User: The target is an OmpR/PhoB-type domain-containing protein from Bacillota, possibly a single domain of it: MNPVEIDKHIFYDPEQKKLICDHKTIELTPYQTKILDLLVKADGHVVLRKDLMIALWQTEQYIGAGTLTTHISRLRQKLKKETGTPIICTAKGKGYYVPQTVEK

The starting binder is a nanobody, numbered sequentially along its chain: QVKLQESGGGLVQPGESLTLSCAVSVRYFSLVPLGWYRQAPGKQREMVASISTFGGTRYLDSVKGRFTVSRDNTKNTVKLQMNSLKPEDTAIYYCNALDLVRGRLEKYWGQGTQVTVSS

Computed backbone of the complex, before any changes:
Amino acid sequence: MNPVEIDKHIFYDPEQKKLICDHKTIELTPYQTKILDLLVKADGHVVLRKDLMIALWQTEQYIGAGTLTTHISRLRQKLKKETGTPIICTAKGKGYYVPQTVEK
Amino acid sequence: QVKLQESGGGLVQPGESLTLSCAVSVRYFSLVPLGWYRQAPGKQREMVASISTFGGTRYLDSVKGRFTVSRDNTKNTVKLQMNSLKPEDTAIYYCNALDLVRGRLEKYWGQGTQVTVSS
């Protein structure tokens, strides 16, 4: 599977589970990788907080939302530091998304 | 389309074991939370076991210690090892997958496999 361009000069390689910015590999934790995988798989659609938590930790049982918020905050800070942009957007009151670059 | 096919059900005596297997056809299996549900006649469908994308597991209290859920991301399968079976475990067992469709987790089900534990 080919790397997916998720922003200018920023590619996500779903096969190697690595983020690439200007030919440099950015290392992600297992949680950061899975979060980015899910958001990229959503093709620019908003992924609800509930659905992210179910996918990451539980199928149908609630776990604390603060844990997701912490992982998202750390990932956004890392992405901003390494690439110049946080990449992950917040849909207020709903969840998160990675805007899709669509070539037509 | 997500497709699920259960196998391994049957008739057993109390105390015996069964292994259920579910073959899952989905685009990104490693990103799919999976689980097993069961439904006895006249009862509501209930969660028996679930397994997250990281391999974390959850169980119905009455099966803890007897049942083990596992996933194989190379074979795209989820299994339920059922030990020390009891008559109250008799039910149709359904494989369940949660696939992300347009940003939402949608539930998908197999046709079910019958497990009968004689009394």

Model: The structures and binding effects here are model predictions, so experiments might show something different.

User: What does T53Y do?

Model: It is predicted to weaken binding greatly. In CDR2 of the starting design, our first baseline, Thr53 rests against the target's Lys34 and hydrogen-bonds to the backbone of Ala55. With tyrosine, no reliable binding arrangement emerges, perhaps because the ring is too large for this spot.

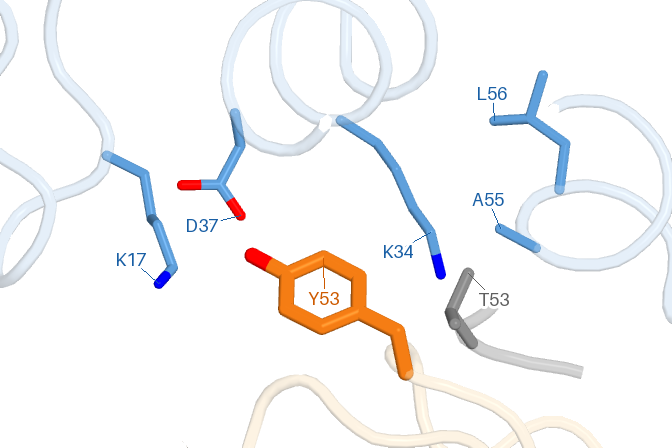
T53Y near target Lys34, Ala55 and Leu56, with the old side chain gray, the new one orange and target residues blue. Dashes in these pictures mark polar contacts in a single prediction; the description keeps to bonds found in a majority of the models.

User: And I51L, in the same loop?

Model: That variant ranks lower. The binder's Ile51 has no consistent contact with the target, while leucine gains a backbone hydrogen bond to target Gln58. The contacts don't explain the decline, and isoleucine stays.

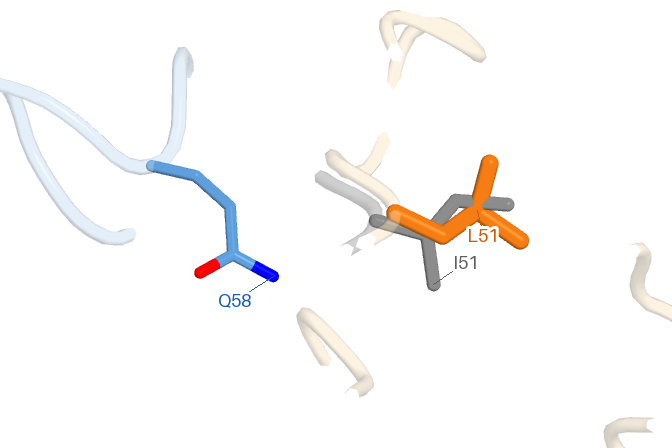
I51L beside target Gln58.

User: How does S52L fare?

Model: Predicted binding is much weaker. Ser52 of CDR2 lies against the target's Trp57, and with leucine the complex cannot be placed with confidence. A hydrophobic residue might seem a good partner for tryptophan, but this branched shape may fit poorly here.

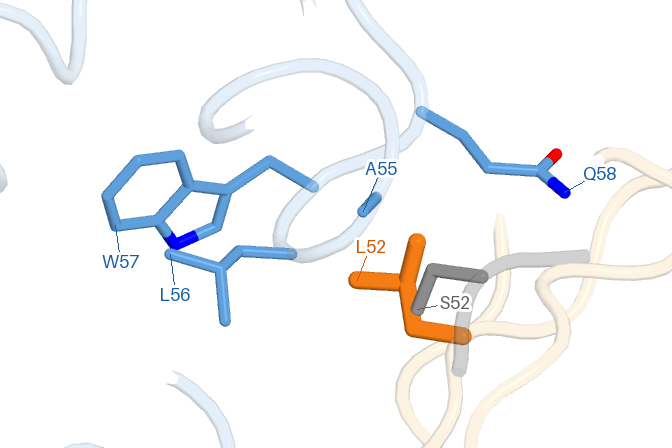
S52L with target Ala55, Leu56, Trp57 and Gln58.

User: What about L100I+G103V in CDR3?

Model: The pair underperforms badly in silico. The binder's Leu100 nestles against target Leu38, Ala42 and Val47, while Gly103 skims Ala42, the stretch from His45 to Leu48, and Asp51. The variant has no dependable binding geometry. Both new residues branch close to the backbone and could crowd the loop, but their effects can't be separated.

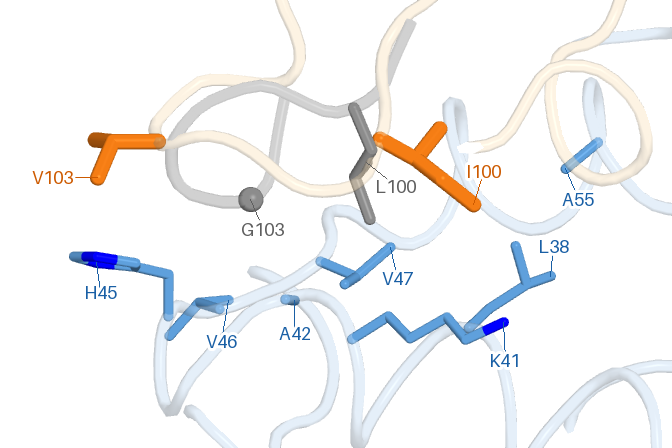
L100I+G103V among target residues including Leu38, Ala42, His45 and Val47.

User: What happens with Y28G+L105I?

Model: This variant ranks higher and becomes the baseline. In CDR1, Tyr28 leans on target Met1 and Lys41, whereas glycine only grazes Lys41. In CDR3, Ile105 keeps leucine's contacts with target Asp51 and Ile54 and adds Ala55, though the backbone hydrogen bond to Asp51 drops out.

Elsewhere, the binder's Arg27 gains a backbone hydrogen bond to Lys41 and a salt bridge with Asp43. Its Arg58 bonds to the backbone of target Gln58, and its Thr53 loses the bond to Ala55. Glycine's flexibility may let Arg27 settle in, but neither mutation can be credited alone.

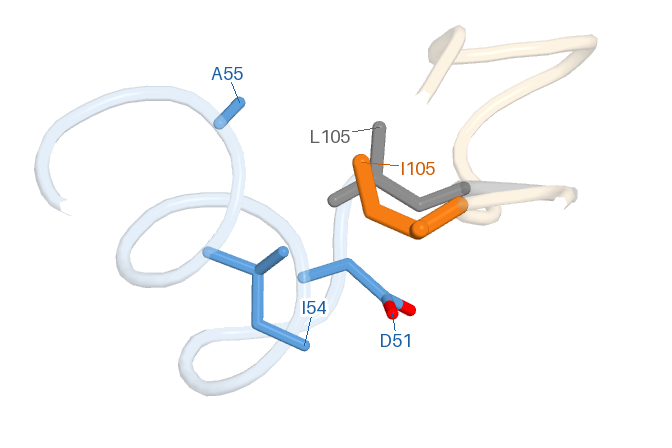
L105I with target Asp51, Ile54 and Ala55.

User: How does R102S compare with that baseline?

Model: It is predicted to impair binding severely. Arg102 in CDR3 lies against the target's His45 and hydrogen-bonds to it. With serine, the binder's position becomes uncertain. The short side chain probably cannot supply arginine's reach or contact surface.

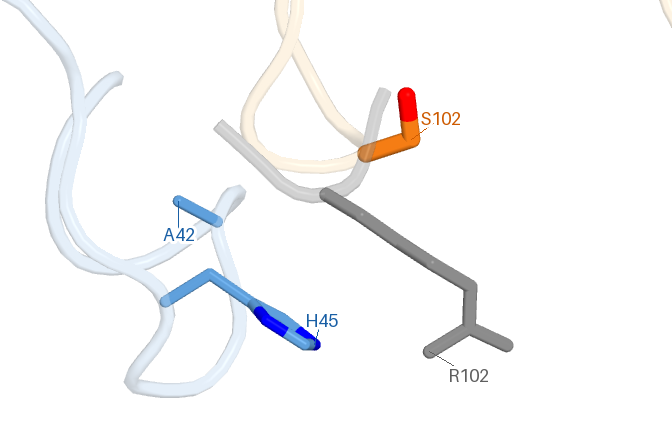
R102S, overlaid on the baseline's pose, near target Ala42 and His45.

User: What does L100F give?

Model: A far lower ranking, with no well-defined complex. In the baseline, the binder's Leu100 sits against target Leu38 and Val47. Phenylalanine is also hydrophobic, so the likely trouble is the size and shape of its rigid ring.

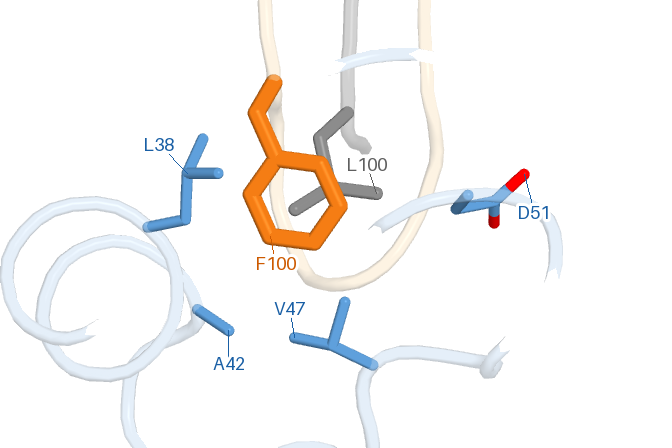
L100F with target Leu38, Ala42, Val47 and Asp51.

User: And G28D+R104G?

Model: Predicted binding weakens sharply. The binder's Gly28 only brushes target Lys41, while Arg104 in CDR3 hydrogen-bonds to the backbone of target Val46 and lies along Leu48. The variant yields no trustworthy pose. Glycine removes the arginine side chain, and aspartate may restrict CDR1, so either could be responsible.

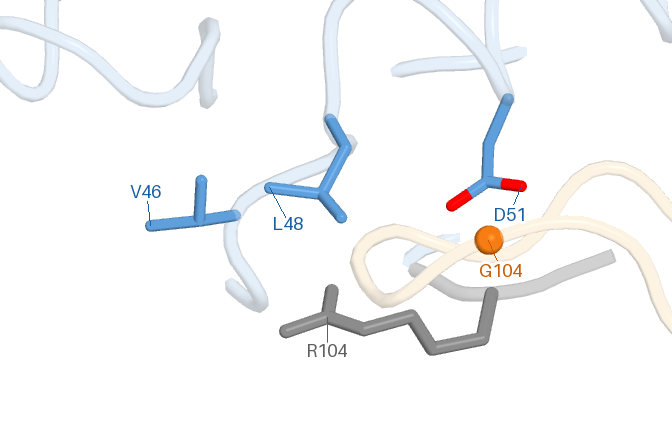
R104G, overlaid on the baseline's pose, near target Val46, Leu48 and Asp51.

User: What is the effect of L31I?

Model: It underperforms by a wide margin in silico. Leu31 of CDR1 fits against Asp37, Leu38 and Lys41 on a target helix, and with isoleucine no convincing placement is found. The two residues are isomers, which suggests that this site is sensitive to exact shape.

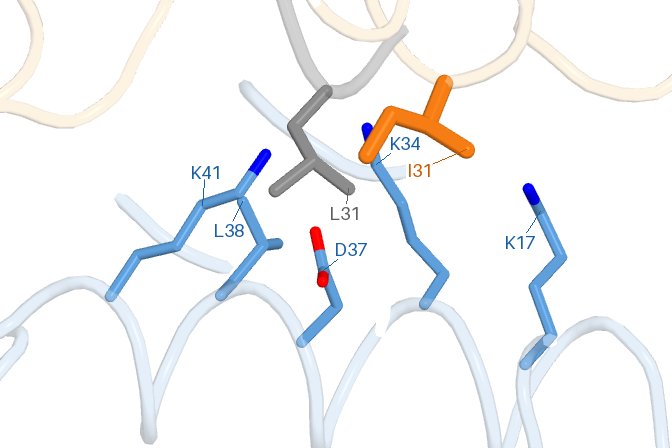
L31I with target Lys17, Lys34, Asp37, Leu38 and Lys41.

User: How does S52Y+I105M turn out?

Model: It ranks below the baseline. The binder's Ser52 now only skirts target Leu56 and Gln58, and tyrosine makes fuller contact with Gln58. Met105 retains the contacts with target Asp51, Ile54 and Ala55 and restores the backbone hydrogen bond to Asp51.

The binder's Thr53 regains its bond to Ala55, but its Pro33 loses contact with that residue, and its Leu34 loses a backbone bond to Gln58. Those losses may outweigh the gains, though neither mutation is isolated. Since the complex accommodates tyrosine, size alone is unlikely to explain the S52L result.

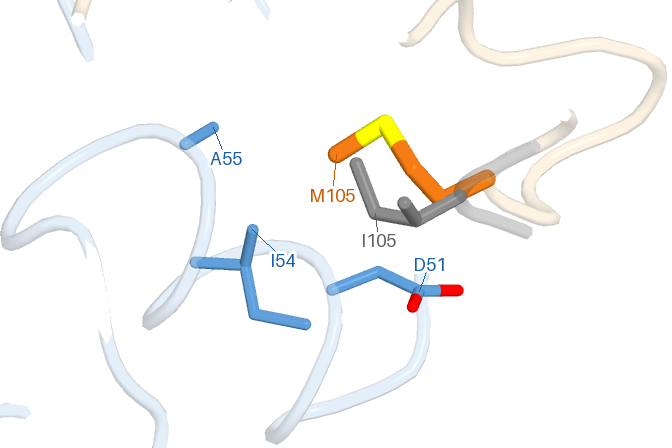
I105M with target Asp51, Ile54 and Ala55.

User: What about I51T?

Model: Predicted binding is essentially unchanged, so the baseline stays. Isoleucine and threonine alike make only glancing contact with target Gln58. The binder's Leu34 loses its backbone hydrogen bond to Gln58, and its Arg58 loses bonds to the backbone of Trp57 and Gln58, suggesting that these bonds contribute little.

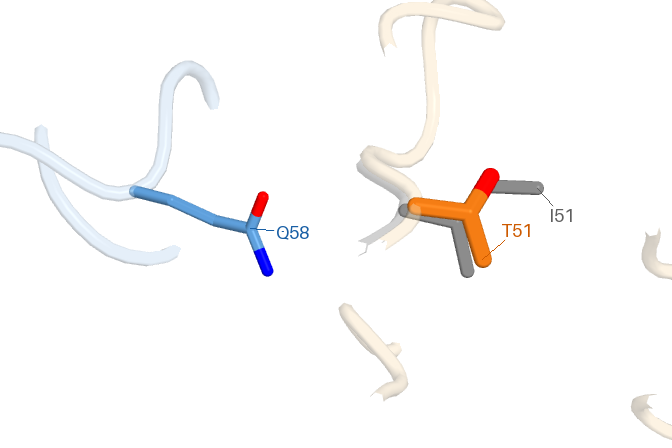
I51T beside target Gln58.

User: What does L100Y do?

Model: It is predicted to weaken binding drastically. With tyrosine replacing the leucine that meets target Leu38 and Val47, the binder finds no clear position. As with phenylalanine, the ring probably fits poorly, and it also brings a polar hydroxyl to a hydrophobic patch.

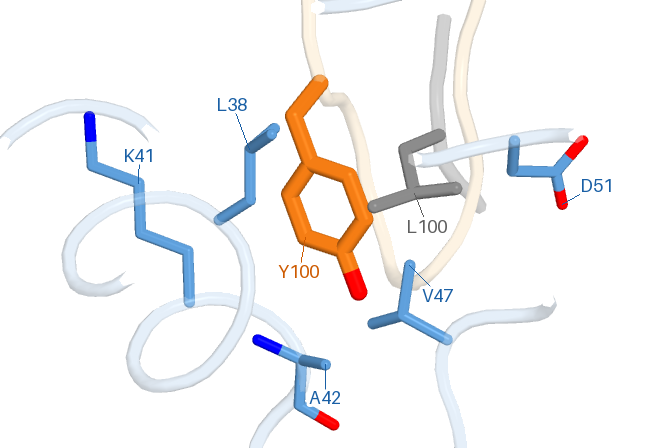
L100Y with target Leu38, Lys41, Ala42, Val47 and Asp51.

User: And T53I?

Model: It outperforms the baseline in silico and takes its place. The binder's Thr53 contacts target Lys34, and isoleucine keeps that contact while also reaching Leu56. It preserves threonine's branching and swaps the hydroxyl for hydrocarbon, which plausibly suits leucine and the nonpolar stem of lysine without tyrosine's bulk. The hydrogen bonds that disappear with I51T disappear here too, again suggesting that they are dispensable.

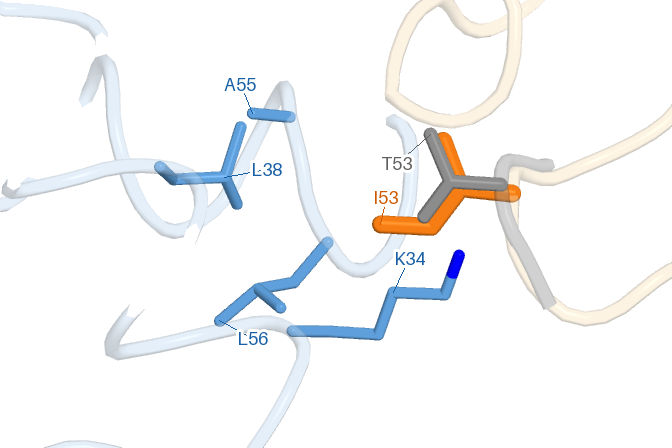
T53I with target Lys34, Leu38, Ala55 and Leu56.

User: How does S30D do?

Model: Predicted binding is stronger, and this becomes the baseline. Ser30 in CDR1 hardly engages the target's Lys17 and Lys34. Aspartate forms salt bridges with both and adds a backbone hydrogen bond to Lys34. It also sits near the negative charge of target Asp37, but attraction to the lysines appears to outweigh that repulsion.

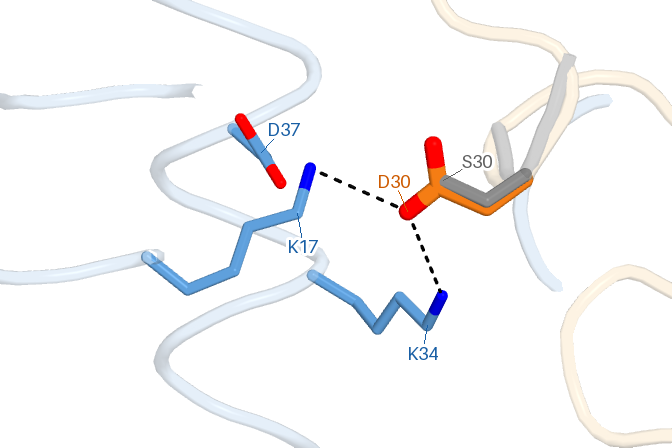
S30D with target Lys17, Lys34 and Asp37.

User: What happens with G103F?

Model: The variant ranks far lower, and its binding mode is unresolved. The binder's Gly103 passes lightly over target Ala42, His45 through Leu48, and Asp51. There may be little room for a side chain, or the loop may need a backbone shape that glycine allows. Both ideas also fit the earlier pair containing G103V.

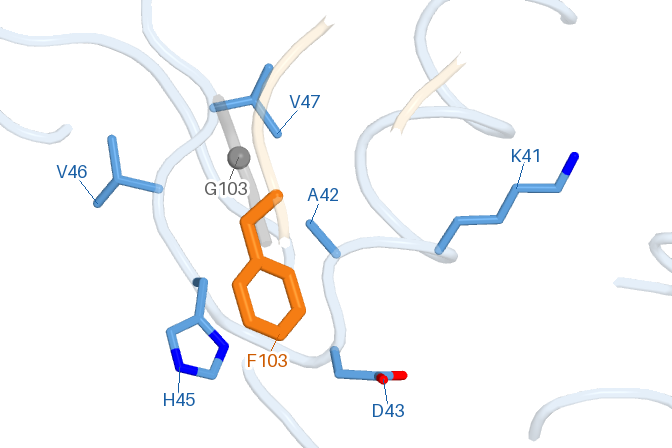
G103F among target residues including Ala42, His45, Val46 and Val47.

User: And L31F?

Model: It is predicted to impair binding substantially. Phenylalanine keeps leucine's contact with target Asp37 but trades Leu38 and Lys41 for Lys17 and Lys34. The binder's Arg27 loses its hydrogen bonds with Lys41 and its salt bridge with Asp43, although its Leu34 regains the backbone bond to target Gln58. The ring seems unable to occupy leucine's site and may displace CDR1.

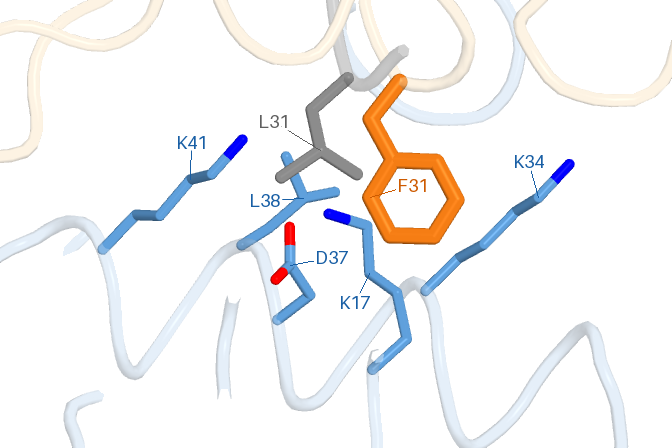
L31F with target Lys17, Lys34, Asp37, Leu38 and Lys41.

User: What does I53W+D99K give?

Model: Much weaker predicted binding, without a credible pose. The binder's Ile53 sits against target Lys34 and Leu56, and Asp99 in CDR3 forms a salt bridge with target Lys41. Tryptophan may be too bulky, as tyrosine seems to be, and lysine would put like charges together. The share of each is unknown.

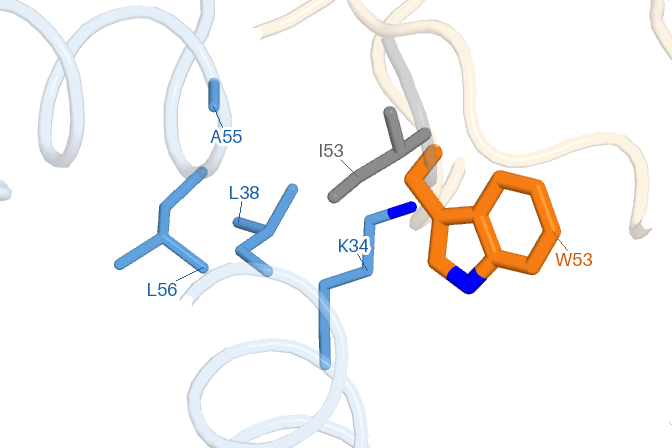
I53W with target Lys34, Leu38, Ala55 and Leu56.

User: How about F54N+L100W?

Model: This pair underperforms heavily in silico, leaving the binder's placement in doubt. Phe54 in CDR2 lies against target Tyr31, Lys34 and Leu56, a surface that small, polar asparagine would cover poorly. Tryptophan puts another ring where Leu100 meets target Leu38 and Val47. That fits the other aromatic results at position 100, so the pair doesn't establish how much Phe54 matters.

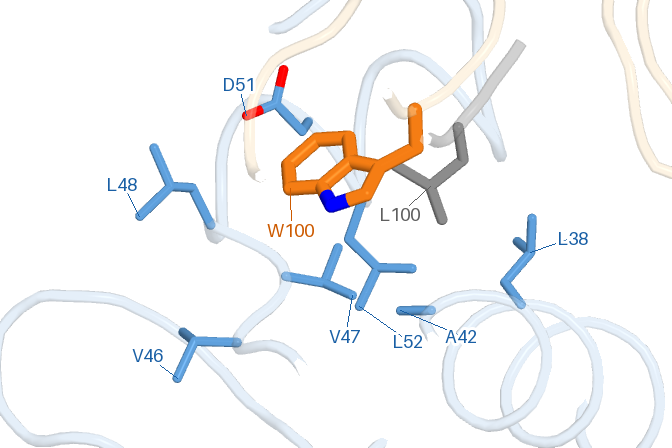
L100W, overlaid on the baseline's pose, near target residues including Leu38, Ala42 and Val47.

User: Which design ranks highest overall?

Model: The one carrying Y28G+S30D+T53I+L105I, which ranks far above the start and has a confidently predicted interface: QVKLQESGGGLVQPGESLTLSCAVSVRGFDLVPLGWYRQAPGKQREMVASISIFGGTRYLDSVKGRFTVSRDNTKNTVKLQMNSLKPEDTAIYYCNALDLVRGRIEKYWGQGTQVTVSS

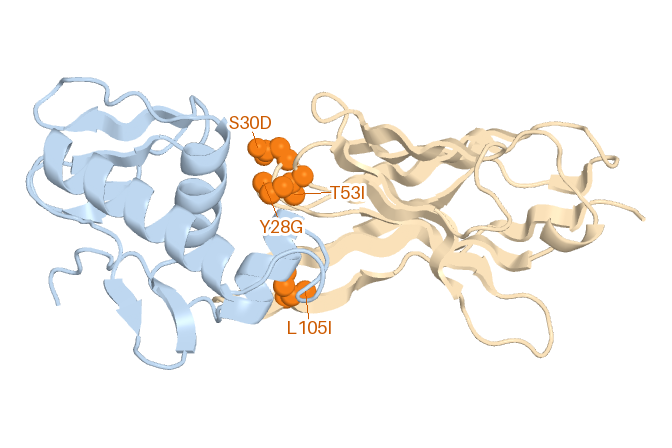
The final complex, with the target pale blue, the binder pale orange and side chains that differ from the start as orange spheres.

User: What does this target want from a binder?

Model: The predictions favor closely fitted aliphatic side chains bordered by complementary charges. They prefer leucine at binder positions 31 and 100, both meeting target Leu38, and isoleucine at 53, against Lys34 and Leu56. They also favor aspartate at 30, facing Lys17 and Lys34, arginine at 102, against His45, and glycine at 103.

Gly28 and Ile105 are favored as a pair, with Ile105 meeting target Asp51, Ile54 and Ala55, and regaining the backbone bond to Asp51 in the final model. That model also uses the binder's Arg27 against Lys41 and Asp43, Phe54 against Tyr31, Lys34 and Leu56, Asp99 against Lys41, and Arg104 against Val46 and Leu48, though none of these is mutated alone.

The predictions argue against aromatic rings at binder positions 31, 53, 100 and 103, serine at 102, isoleucine at 31, and leucine at 51 or 52. Extra hydrogen bonds around target Gln58 appear to count for less than good shape and charge matching.